# An antibody Fv against a Hyphomicrobiales ferredoxin

## The target and its site

The target is a ferredoxin from Hyphomicrobiales, a member of a family of small iron–sulfur electron carriers. The site was a helical stretch with its flanking loops, engaged by an antibody Fv made of a heavy chain (HC) and a light chain (LC). All structures and binding effects described here were predicted by computation, and none was measured.

Target sequence: MADGAFTVIDRAGASHLLPGIDGMSLMEILRAAEMPIKATCGGAAACGTCHVFVEPDYAARLPEPNEEEQDQLDHILCVEANSRLACQILWDKKKIDGLSVTLAPEE

Starting Fv: VH: QVQLLESGAELARPGASVKLSCKASGYTFTYHRMQWVRQRPGQGLEWIGAINPRNGITRYSQKFKGKATLTADTSSSTASMQLSSLASEDSAVYYCARSKGAFGYWGQGTSVTVSS VL: DIQMTQSPSSLSASLGGKVTITCKANQDVKGFVAWYQHKPGKGPRLLIYYASRLHSGISSRFSGSGSGRDYSFSISNLEPEDAATYYCLQSGSSLRTFGGGTKLEIK

A model of the two together, with the target as the first chain:
Amino acid sequence: MADGAFTVIDRAGASHLLPGIDGMSLMEILRAAEMPIKATCGGAAACGTCHVFVEPDYAARLPEPNEEEQDQLDHILCVEANSRLACQILWDKKKIDGLSVTLAPEE
Amino acid sequence: QVQLLESGAELARPGASVKLSCKASGYTFTYHRMQWVRQRPGQGLEWIGAINPRNGITRYSQKFKGKATLTADTSSSTASMQLSSLASEDSAVYYCARSKGAFGYWGQGTSVTVSS
Amino acid sequence: DIQMTQSPSSLSASLGGKVTITCKANQDVKGFVAWYQHKPGKGPRLLIYYASRLHSGISSRFSGSGSGRDYSFSISNLEPEDAATYYCLQSGSSLRTFGGGTKLEIK
């Protein structure tokens, strides 16, 4: 795939290989692939439905959450050290090609 | 297991300052905001403010701007609140609480008594 | 700051009964309302979060509902240990606001 690829593990535990698209957020890519997340990113706390767990090796390559992302994460009970909002992760082949994420439980 | 251990009771004179501490354990201190809440005798709970321990950024209720100053020390996993220019109305029990979905874990409370 | 108007300020009820407490915000808080029990000499205890979700280890006798600006909290099959003061808390913005509290007495 020209811009790389990443793996998403859905809530049933199944793996899906999806194309990376430079300049798009993971939330937009997951939505385009019809993964079961809500399209509410870009707003307030409702973006908690784009919550994913990032594989730890890749979590360290991402910028730390900003205050807006942290506000949204604060509302999530199942949040963990490797939790991110998919709407806040922009695809960058050079940094995160081969990324693995797991869809978090709906809250 | 998550634990928030607050510092001991404080007795202060009007005009003084006190610094209350809240030591966190059982979770990664820098990943969750710490909240501060007070309860004056016979009154309800009041939200004071919050600190993001990762970057030190704070937020305050308008009522407590200028009264409370929140800090965090990541090396000791300790959040602190300084109360300045104490007056009798600052006599209260002060709680710290961790944000994760809601305020699910609370300290035991620190009593502050301001008397002349 | 968002205002939360909690009603009633106090109430008295019999063992085995049911009570309902309400909170009204002066603007949309997007379902981010939690309910706390507070007894003298102890820290508050989280009962309900995100309007209707029961916190881990909390009896199903406690329930919550609501959306937008209007939220309700109920306790069914009242027990003596339910005597306490109850608070709503909104977190629908970057700031937080407690309701004024409801003191529940069991007669």

Residues are numbered sequentially along each chain, without an antibody numbering scheme. Binder residues carry HC or LC, and all others belong to the target.

The helical part of the site presented Glu67, Gln70, Asp71, Asp74 and His75. The loops supplied Glu64 and Pro65 on one side, Ile76, Leu77, Val79 and Ala81 on the other, and the C-terminal Glu107. Each variant was built on the current lead and compared with it, beginning with the starting Fv.

## CDR-H2 and the Leu77 patch

HC N52I, in CDR-H2, ranked far worse than the starting Fv. HC Asn52 had formed a hydrogen bond with Glu67, and with isoleucine there the complex could not be modelled reliably. Isoleucine cannot make that bond, and its branch close to the backbone may have fitted the loop badly, but without a dependable structure the cause stayed uncertain.

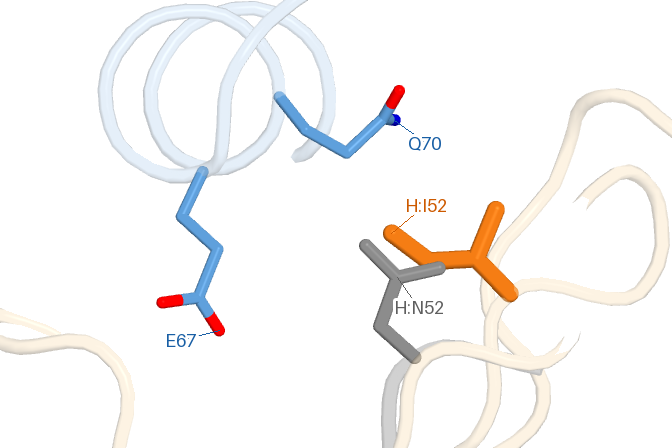
HC N52I near Glu67 and Gln70, with the old side chain in gray, the new one in orange and target residues in blue. Throughout, dashed lines are the polar contacts of just the one model drawn; only those that persist from model to model count as bonds in the text.

With LC H55M, in CDR-L2, predicted affinity rose. LC His55 had made no consistent contact with the target, whereas methionine packed against Leu77. A flexible, nonpolar side chain probably suited this hydrophobic spot better than a polar ring did. The variant became the current lead.

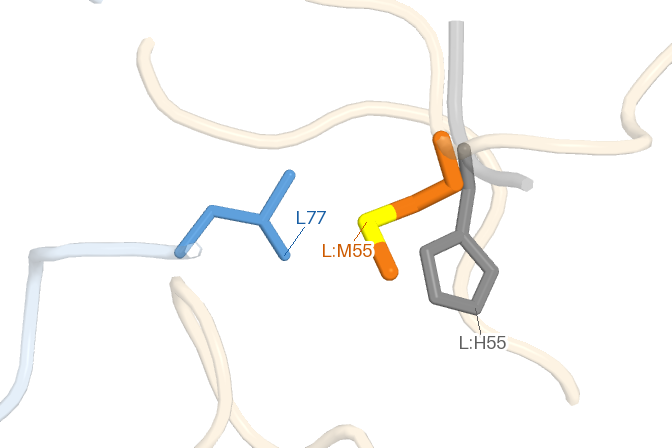
LC H55M beside Leu77.

HC I57R + LC Y49I was a poorer predicted binder and was dropped. In CDR-H2, arginine lay against Glu67 as HC Ile57 had, gaining no salt bridge despite its charge. Isoleucine at the framework position LC 49 kept the tyrosine's contact with Leu77, while HC Ser99 lost its packing on Asp74. The smaller side chain may have covered Leu77 less well, though either mutation could have been responsible.

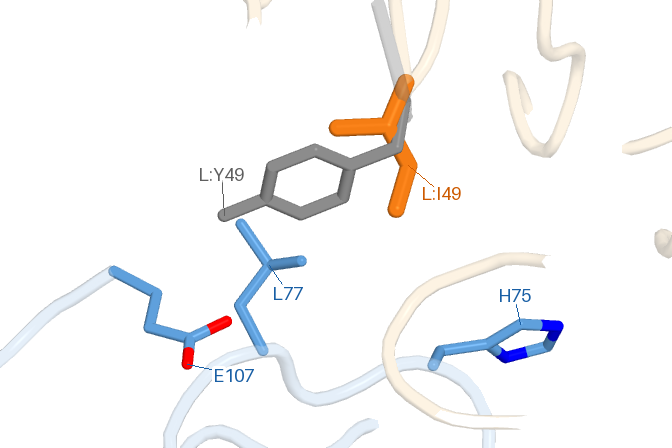
LC Y49I with His75, Leu77 and Glu107.

HC R59S, also in CDR-H2, ranked worse. HC Arg59 had formed salt bridges with Glu67 and Asp71, and the short, neutral serine made no lasting contact. LC Arg96 picked up a salt bridge to Asp71 and LC Ser91 packed against His75, but these apparently did not compensate. The current lead kept its arginine.

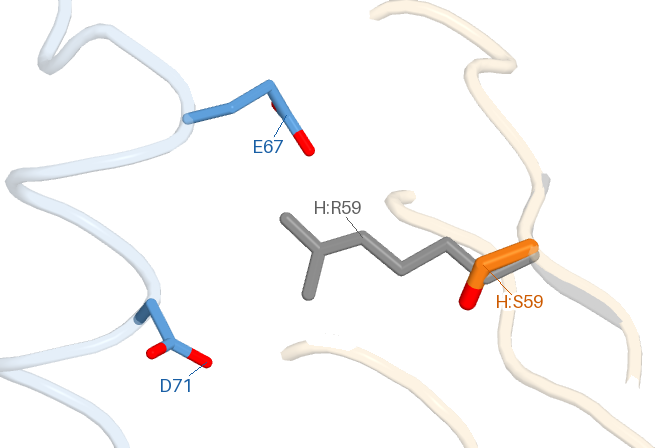
HC R59S opposite Glu67 and Asp71.

## CDR-H3 and the residues on either side

Predicted affinity fell steeply with HC G101K, in CDR-H3. In the current lead, HC Gly101 only grazed Asp74, His75, Ile76 and Leu77, and the lysine variant yielded no trustworthy binding mode. The glycine's light contacts may have concealed a close approach of the backbone, with little room for a side chain.

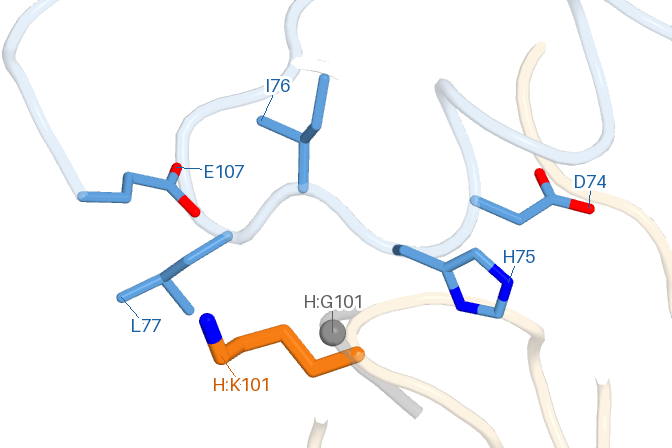
HC G101K among Asp74, His75, Ile76, Leu77 and Glu107.

The pair HC I57H + LC M55Y ranked worse than the current lead. Histidine replaced the isoleucine's packing on Glu67 with a hydrogen bond, and tyrosine rested on Leu77 as methionine had. HC Ser99 again lost its contact with Asp74. The added hydrogen bond did not yield a net gain, and the cost could not be assigned to either mutation.

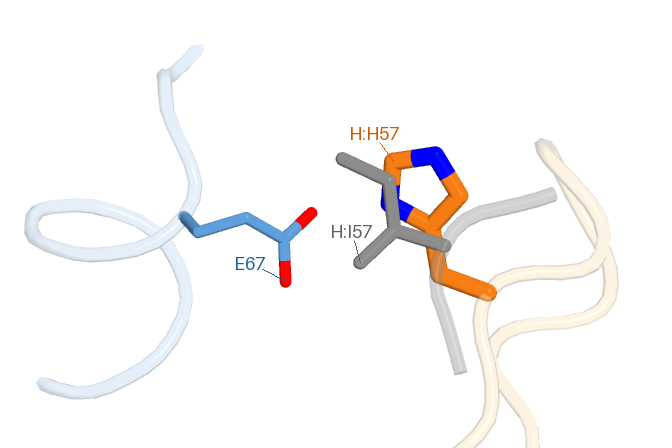
HC I57H next to Glu67.

LC Y49K made a much poorer predicted binder. The tyrosine had packed on Leu77, but the Fv now shifted on the target and the lysine formed salt bridges with Glu67 and Asp71. HC Ser99 left Asp74, HC Lys100 left Leu77, and LC Arg53 lost its hydrogen bond to the Glu107 backbone. A charge at this hydrophobic patch seems to have favored a different arrangement, whose new salt bridges did not repay what was lost.

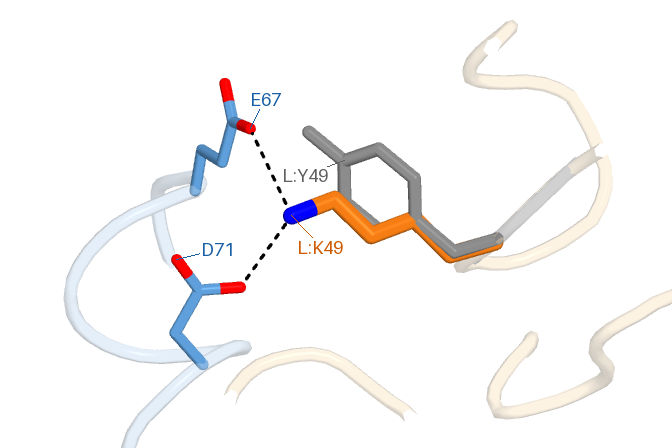
LC Y49K with Glu67 and Asp71, the old binder laid onto the new pose.

## The heavy-chain loops over the acidic helix

HC R33S, in CDR-H1, ranked far worse. HC Arg33 had formed salt bridges with Glu67, Asp71 and Asp74 and packed against Gln70, and serine left the complex without a dependable pose. The acidic residues were spaced along one helical face, so the long, positively charged arginine had plausibly served as an anchor among them.

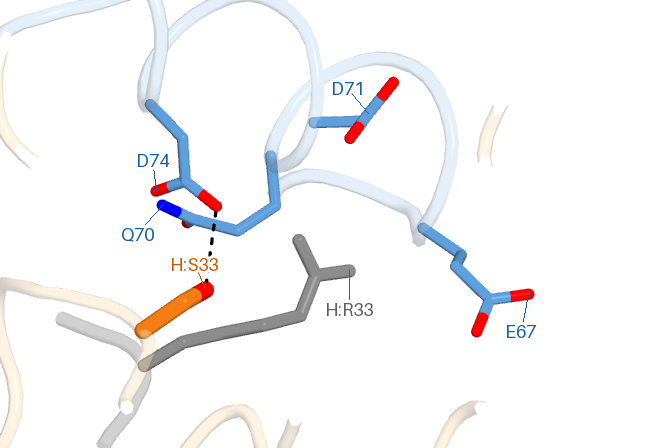
HC R33S facing Glu67, Gln70, Asp71 and Asp74.

HC K100A, in CDR-H3, gave a better predicted binder and was carried forward. The lysine had packed on Leu77, whereas alanine just brushed Asp74, Ile76 and Leu77. Nearby, HC His32 gained packing on Val79 and HC Arg33 on Asp74, and LC Tyr49 formed a hydrogen bond with Glu107, although LC Arg53 lost a salt bridge to that residue. Removing a long, charged side chain from beside the hydrophobic loop may have let its neighbors settle closer.

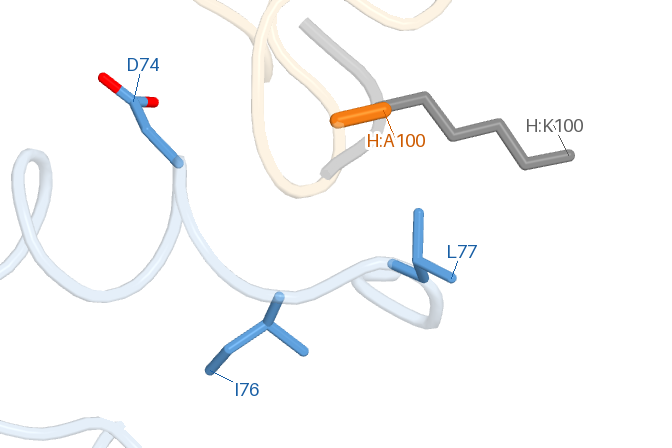
HC K100A near Asp74, Ile76 and Leu77.

For HC N55K + LC Y49N, predicted affinity fell sharply. HC Asn55, in CDR-H2, had made a hydrogen bond to Glu67, and LC Tyr49 had both covered Leu77 and bonded to Glu107. No reliable complex emerged to separate the effects. Losing the aromatic ring was a plausible contributor, since the earlier variants without it had also fared poorly.

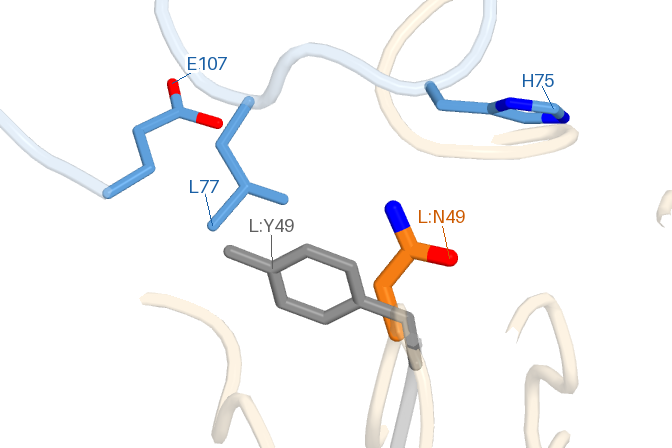
LC Y49N with His75, Leu77 and Glu107.

HC N52L + HC A102G ranked better and became the current lead. Leucine gave up the asparagine's hydrogen bond to Glu67 and packed on Gln70, while glycine in CDR-H3 lost the alanine's faint contact with Asp74. HC Arg54 gained a salt bridge to Glu64, and LC Ser91 packed on His75. In exchange, the HC Asn55 bond to Glu67 disappeared, as did the packing of HC Arg33 on Gln70 and HC Arg54 on Pro65.

Neither mutation was tested alone, so the gain belonged to the pair. It did show that the HC Asn52 hydrogen bond was dispensable in this setting. The earlier result with isoleucine may therefore have reflected its shape, as leucine branches farther from the backbone, or the different surrounding sequence.

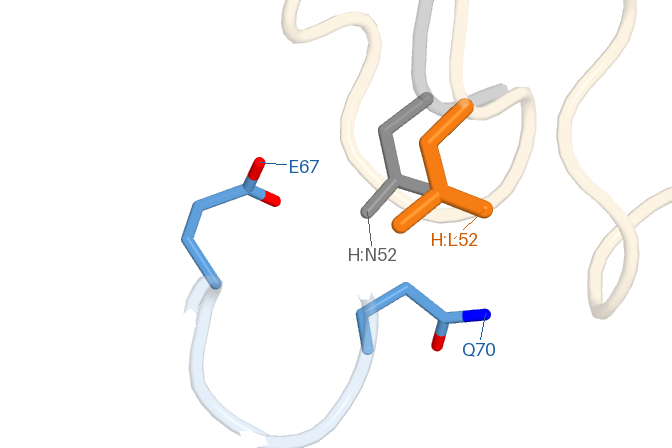
HC N52L beside Glu67 and Gln70.

HC I57N left predicted affinity essentially unchanged. Asparagine formed a hydrogen bond with Glu67 where isoleucine had packed against it. The exchange appeared to be even, perhaps because a bond to an exposed carboxylate must compete with water. The current lead retained isoleucine.

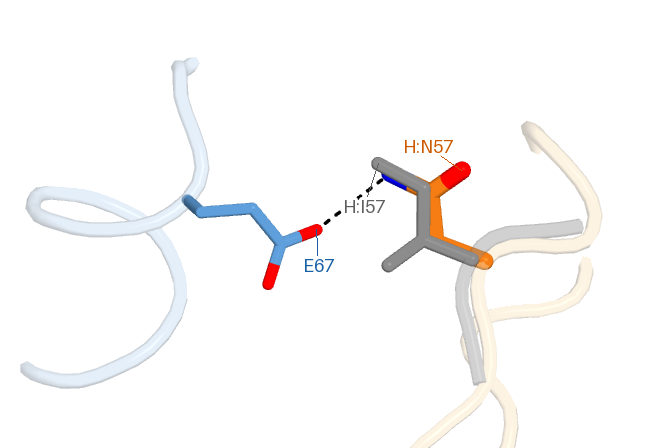
HC I57N next to Glu67.

## Around Asp74, His75 and Leu77

HC G101N ranked far worse. In the current lead, the HC Gly101 backbone made a hydrogen bond to the backbone of Asp74, and asparagine lost this bond while packing on Leu77. The light chain suffered too, as LC Tyr49 lost its bond to Glu107, LC Met55 its packing on Leu77 and LC Ser91 its packing on His75. Even a modest side chain here seemed to wedge the surfaces apart.

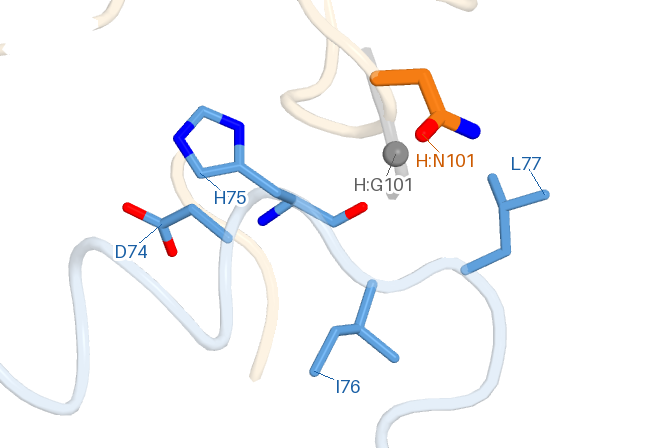
HC G101N among Asp74, His75, Ile76 and Leu77.

HC R33K + LC F32L was a far poorer predicted binder. Lysine kept the arginine's salt bridges to Asp71 and Asp74 but not the one to Glu67, and leucine in CDR-L1 packed on His75 as phenylalanine had. Also lost were HC Ile57's packing on Glu67, HC Arg59's salt bridge to Asp71 and LC Tyr49's bond to Glu107. Lysine's single amino group may have been unable to span the acids as a guanidinium did, though the missing aromatic ring could also have mattered.

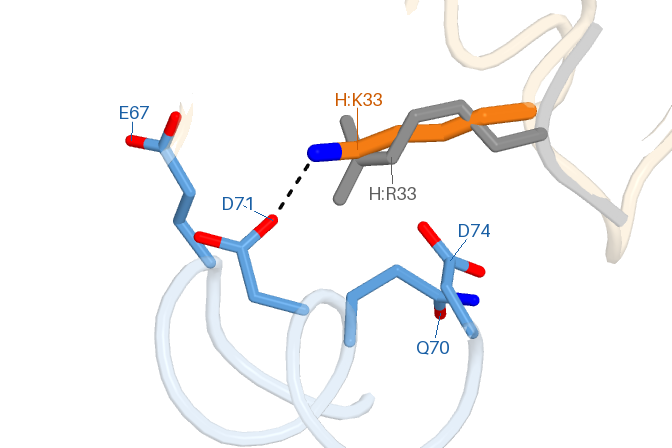
HC R33K facing Glu67, Gln70, Asp71 and Asp74.

HC R33L brought a large fall in predicted affinity. Leucine could replace none of the salt bridges to Glu67, Asp71 and Asp74, and no credible pose was found. Together with the serine variant, this suggested that neither a small polar group nor hydrophobic bulk could stand in for arginine.

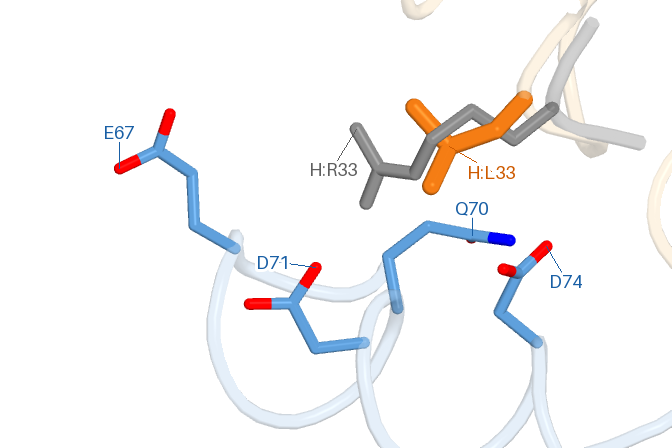
HC R33L facing Glu67, Gln70, Asp71 and Asp74.

LC S91N, in CDR-L3, ranked about level with the current lead and was not adopted. Asparagine preserved the hydrogen bond from this position's backbone to His75, but lost the serine's side-chain bond and packing there. LC Arg96 gained a salt bridge to Asp74, which may have offset the loss.

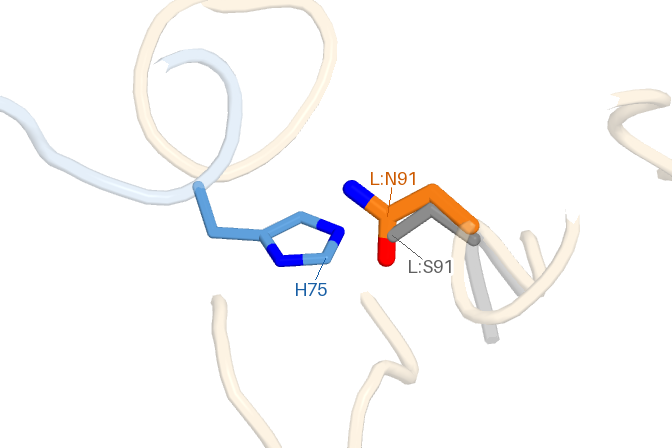
LC S91N beside His75.

With HC G101I, the design ranked far worse. Isoleucine kept the glycine's backbone hydrogen bond to Asp74 and added packing on Leu77, while LC Tyr49 lost its bond to Glu107. These contact changes hardly explained so large a drop. Since charged, polar and nonpolar replacements all fared badly, the position probably required glycine's small size or backbone freedom.

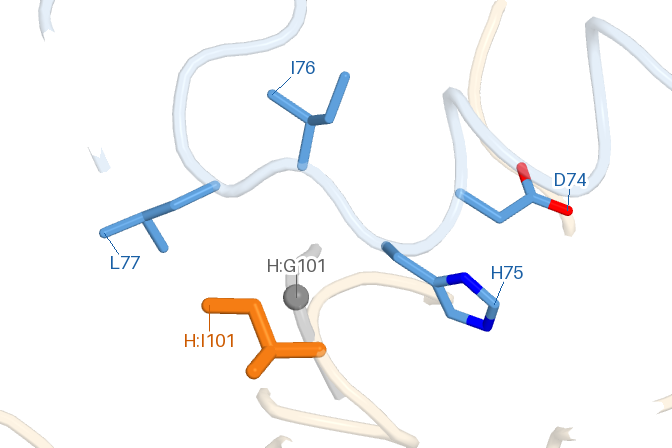
HC G101I among Asp74, His75, Ile76 and Leu77.

LC M55F was about as good a predicted binder as the current lead. Phenylalanine packed on Leu77 just as methionine had, suggesting that either nonpolar shape could cover it. Methionine stayed.

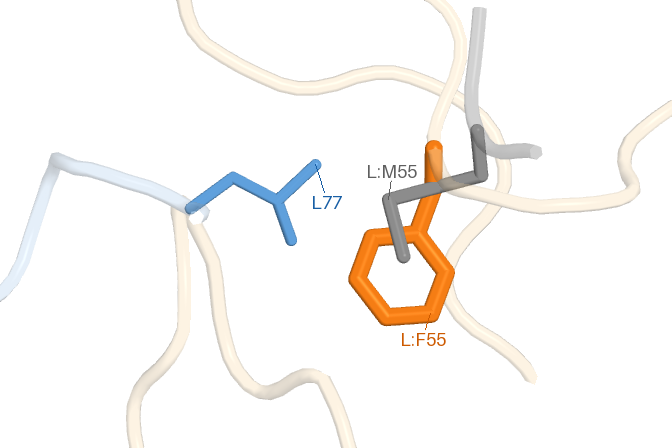
LC M55F beside Leu77.

## The resulting complex

The best design carried HC N52L + HC K100A + HC A102G + LC H55M. It ranked far better than the starting Fv, and its interface was predicted with confidence.

Final Fv: VH: QVQLLESGAELARPGASVKLSCKASGYTFTYHRMQWVRQRPGQGLEWIGAILPRNGITRYSQKFKGKATLTADTSSSTASMQLSSLASEDSAVYYCARSAGGFGYWGQGTSVTVSS VL: DIQMTQSPSSLSASLGGKVTITCKANQDVKGFVAWYQHKPGKGPRLLIYYASRLMSGISSRFSGSGSGRDYSFSISNLEPEDAATYYCLQSGSSLRTFGGGTKLEIK

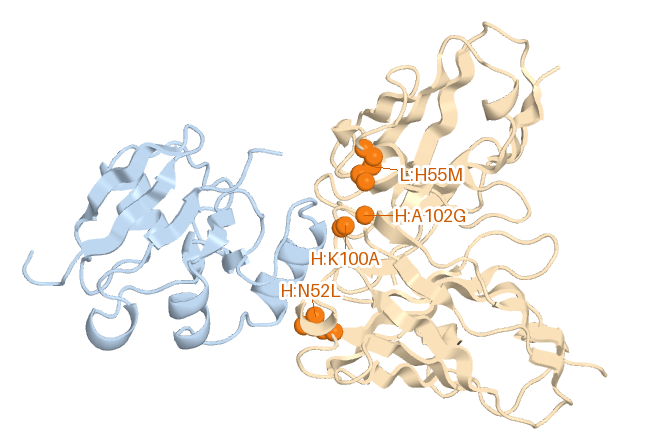
The whole final complex, with the target in pale blue, the binder in pale orange and side chains that differ from the start as orange spheres.

## What this target wants

On the acidic helix, the predictions favored arginine at HC 33, spanning Glu67, Asp71 and Asp74, supported by arginine at HC 59. HC Arg54 extended the modelled interface to Glu64 and Pro65. HC 57 accepted isoleucine or asparagine, and leucine at HC 52 was favored in combination with glycine at HC 102.

In CDR-H3, the predictions favored small residues: glycine at HC 101, with its backbone against Asp74, and alanine over lysine at HC 100. Around Leu77 they favored tyrosine at LC 49, which also reached Glu107, and methionine or phenylalanine at LC 55. His75 was held by LC Phe32 and by the backbone of LC 91, where serine and asparagine performed alike.

The changes to avoid, on these predictions, were any side chain at HC 101, loss of HC Arg33 or HC Arg59, isoleucine at HC 52 and replacement of LC Tyr49. Although the site was acidic, no variant that introduced a lysine or arginine ranked better. Positive charge was favored where it met the carboxylates directly, and uncharged side chains where the binder covered Leu77.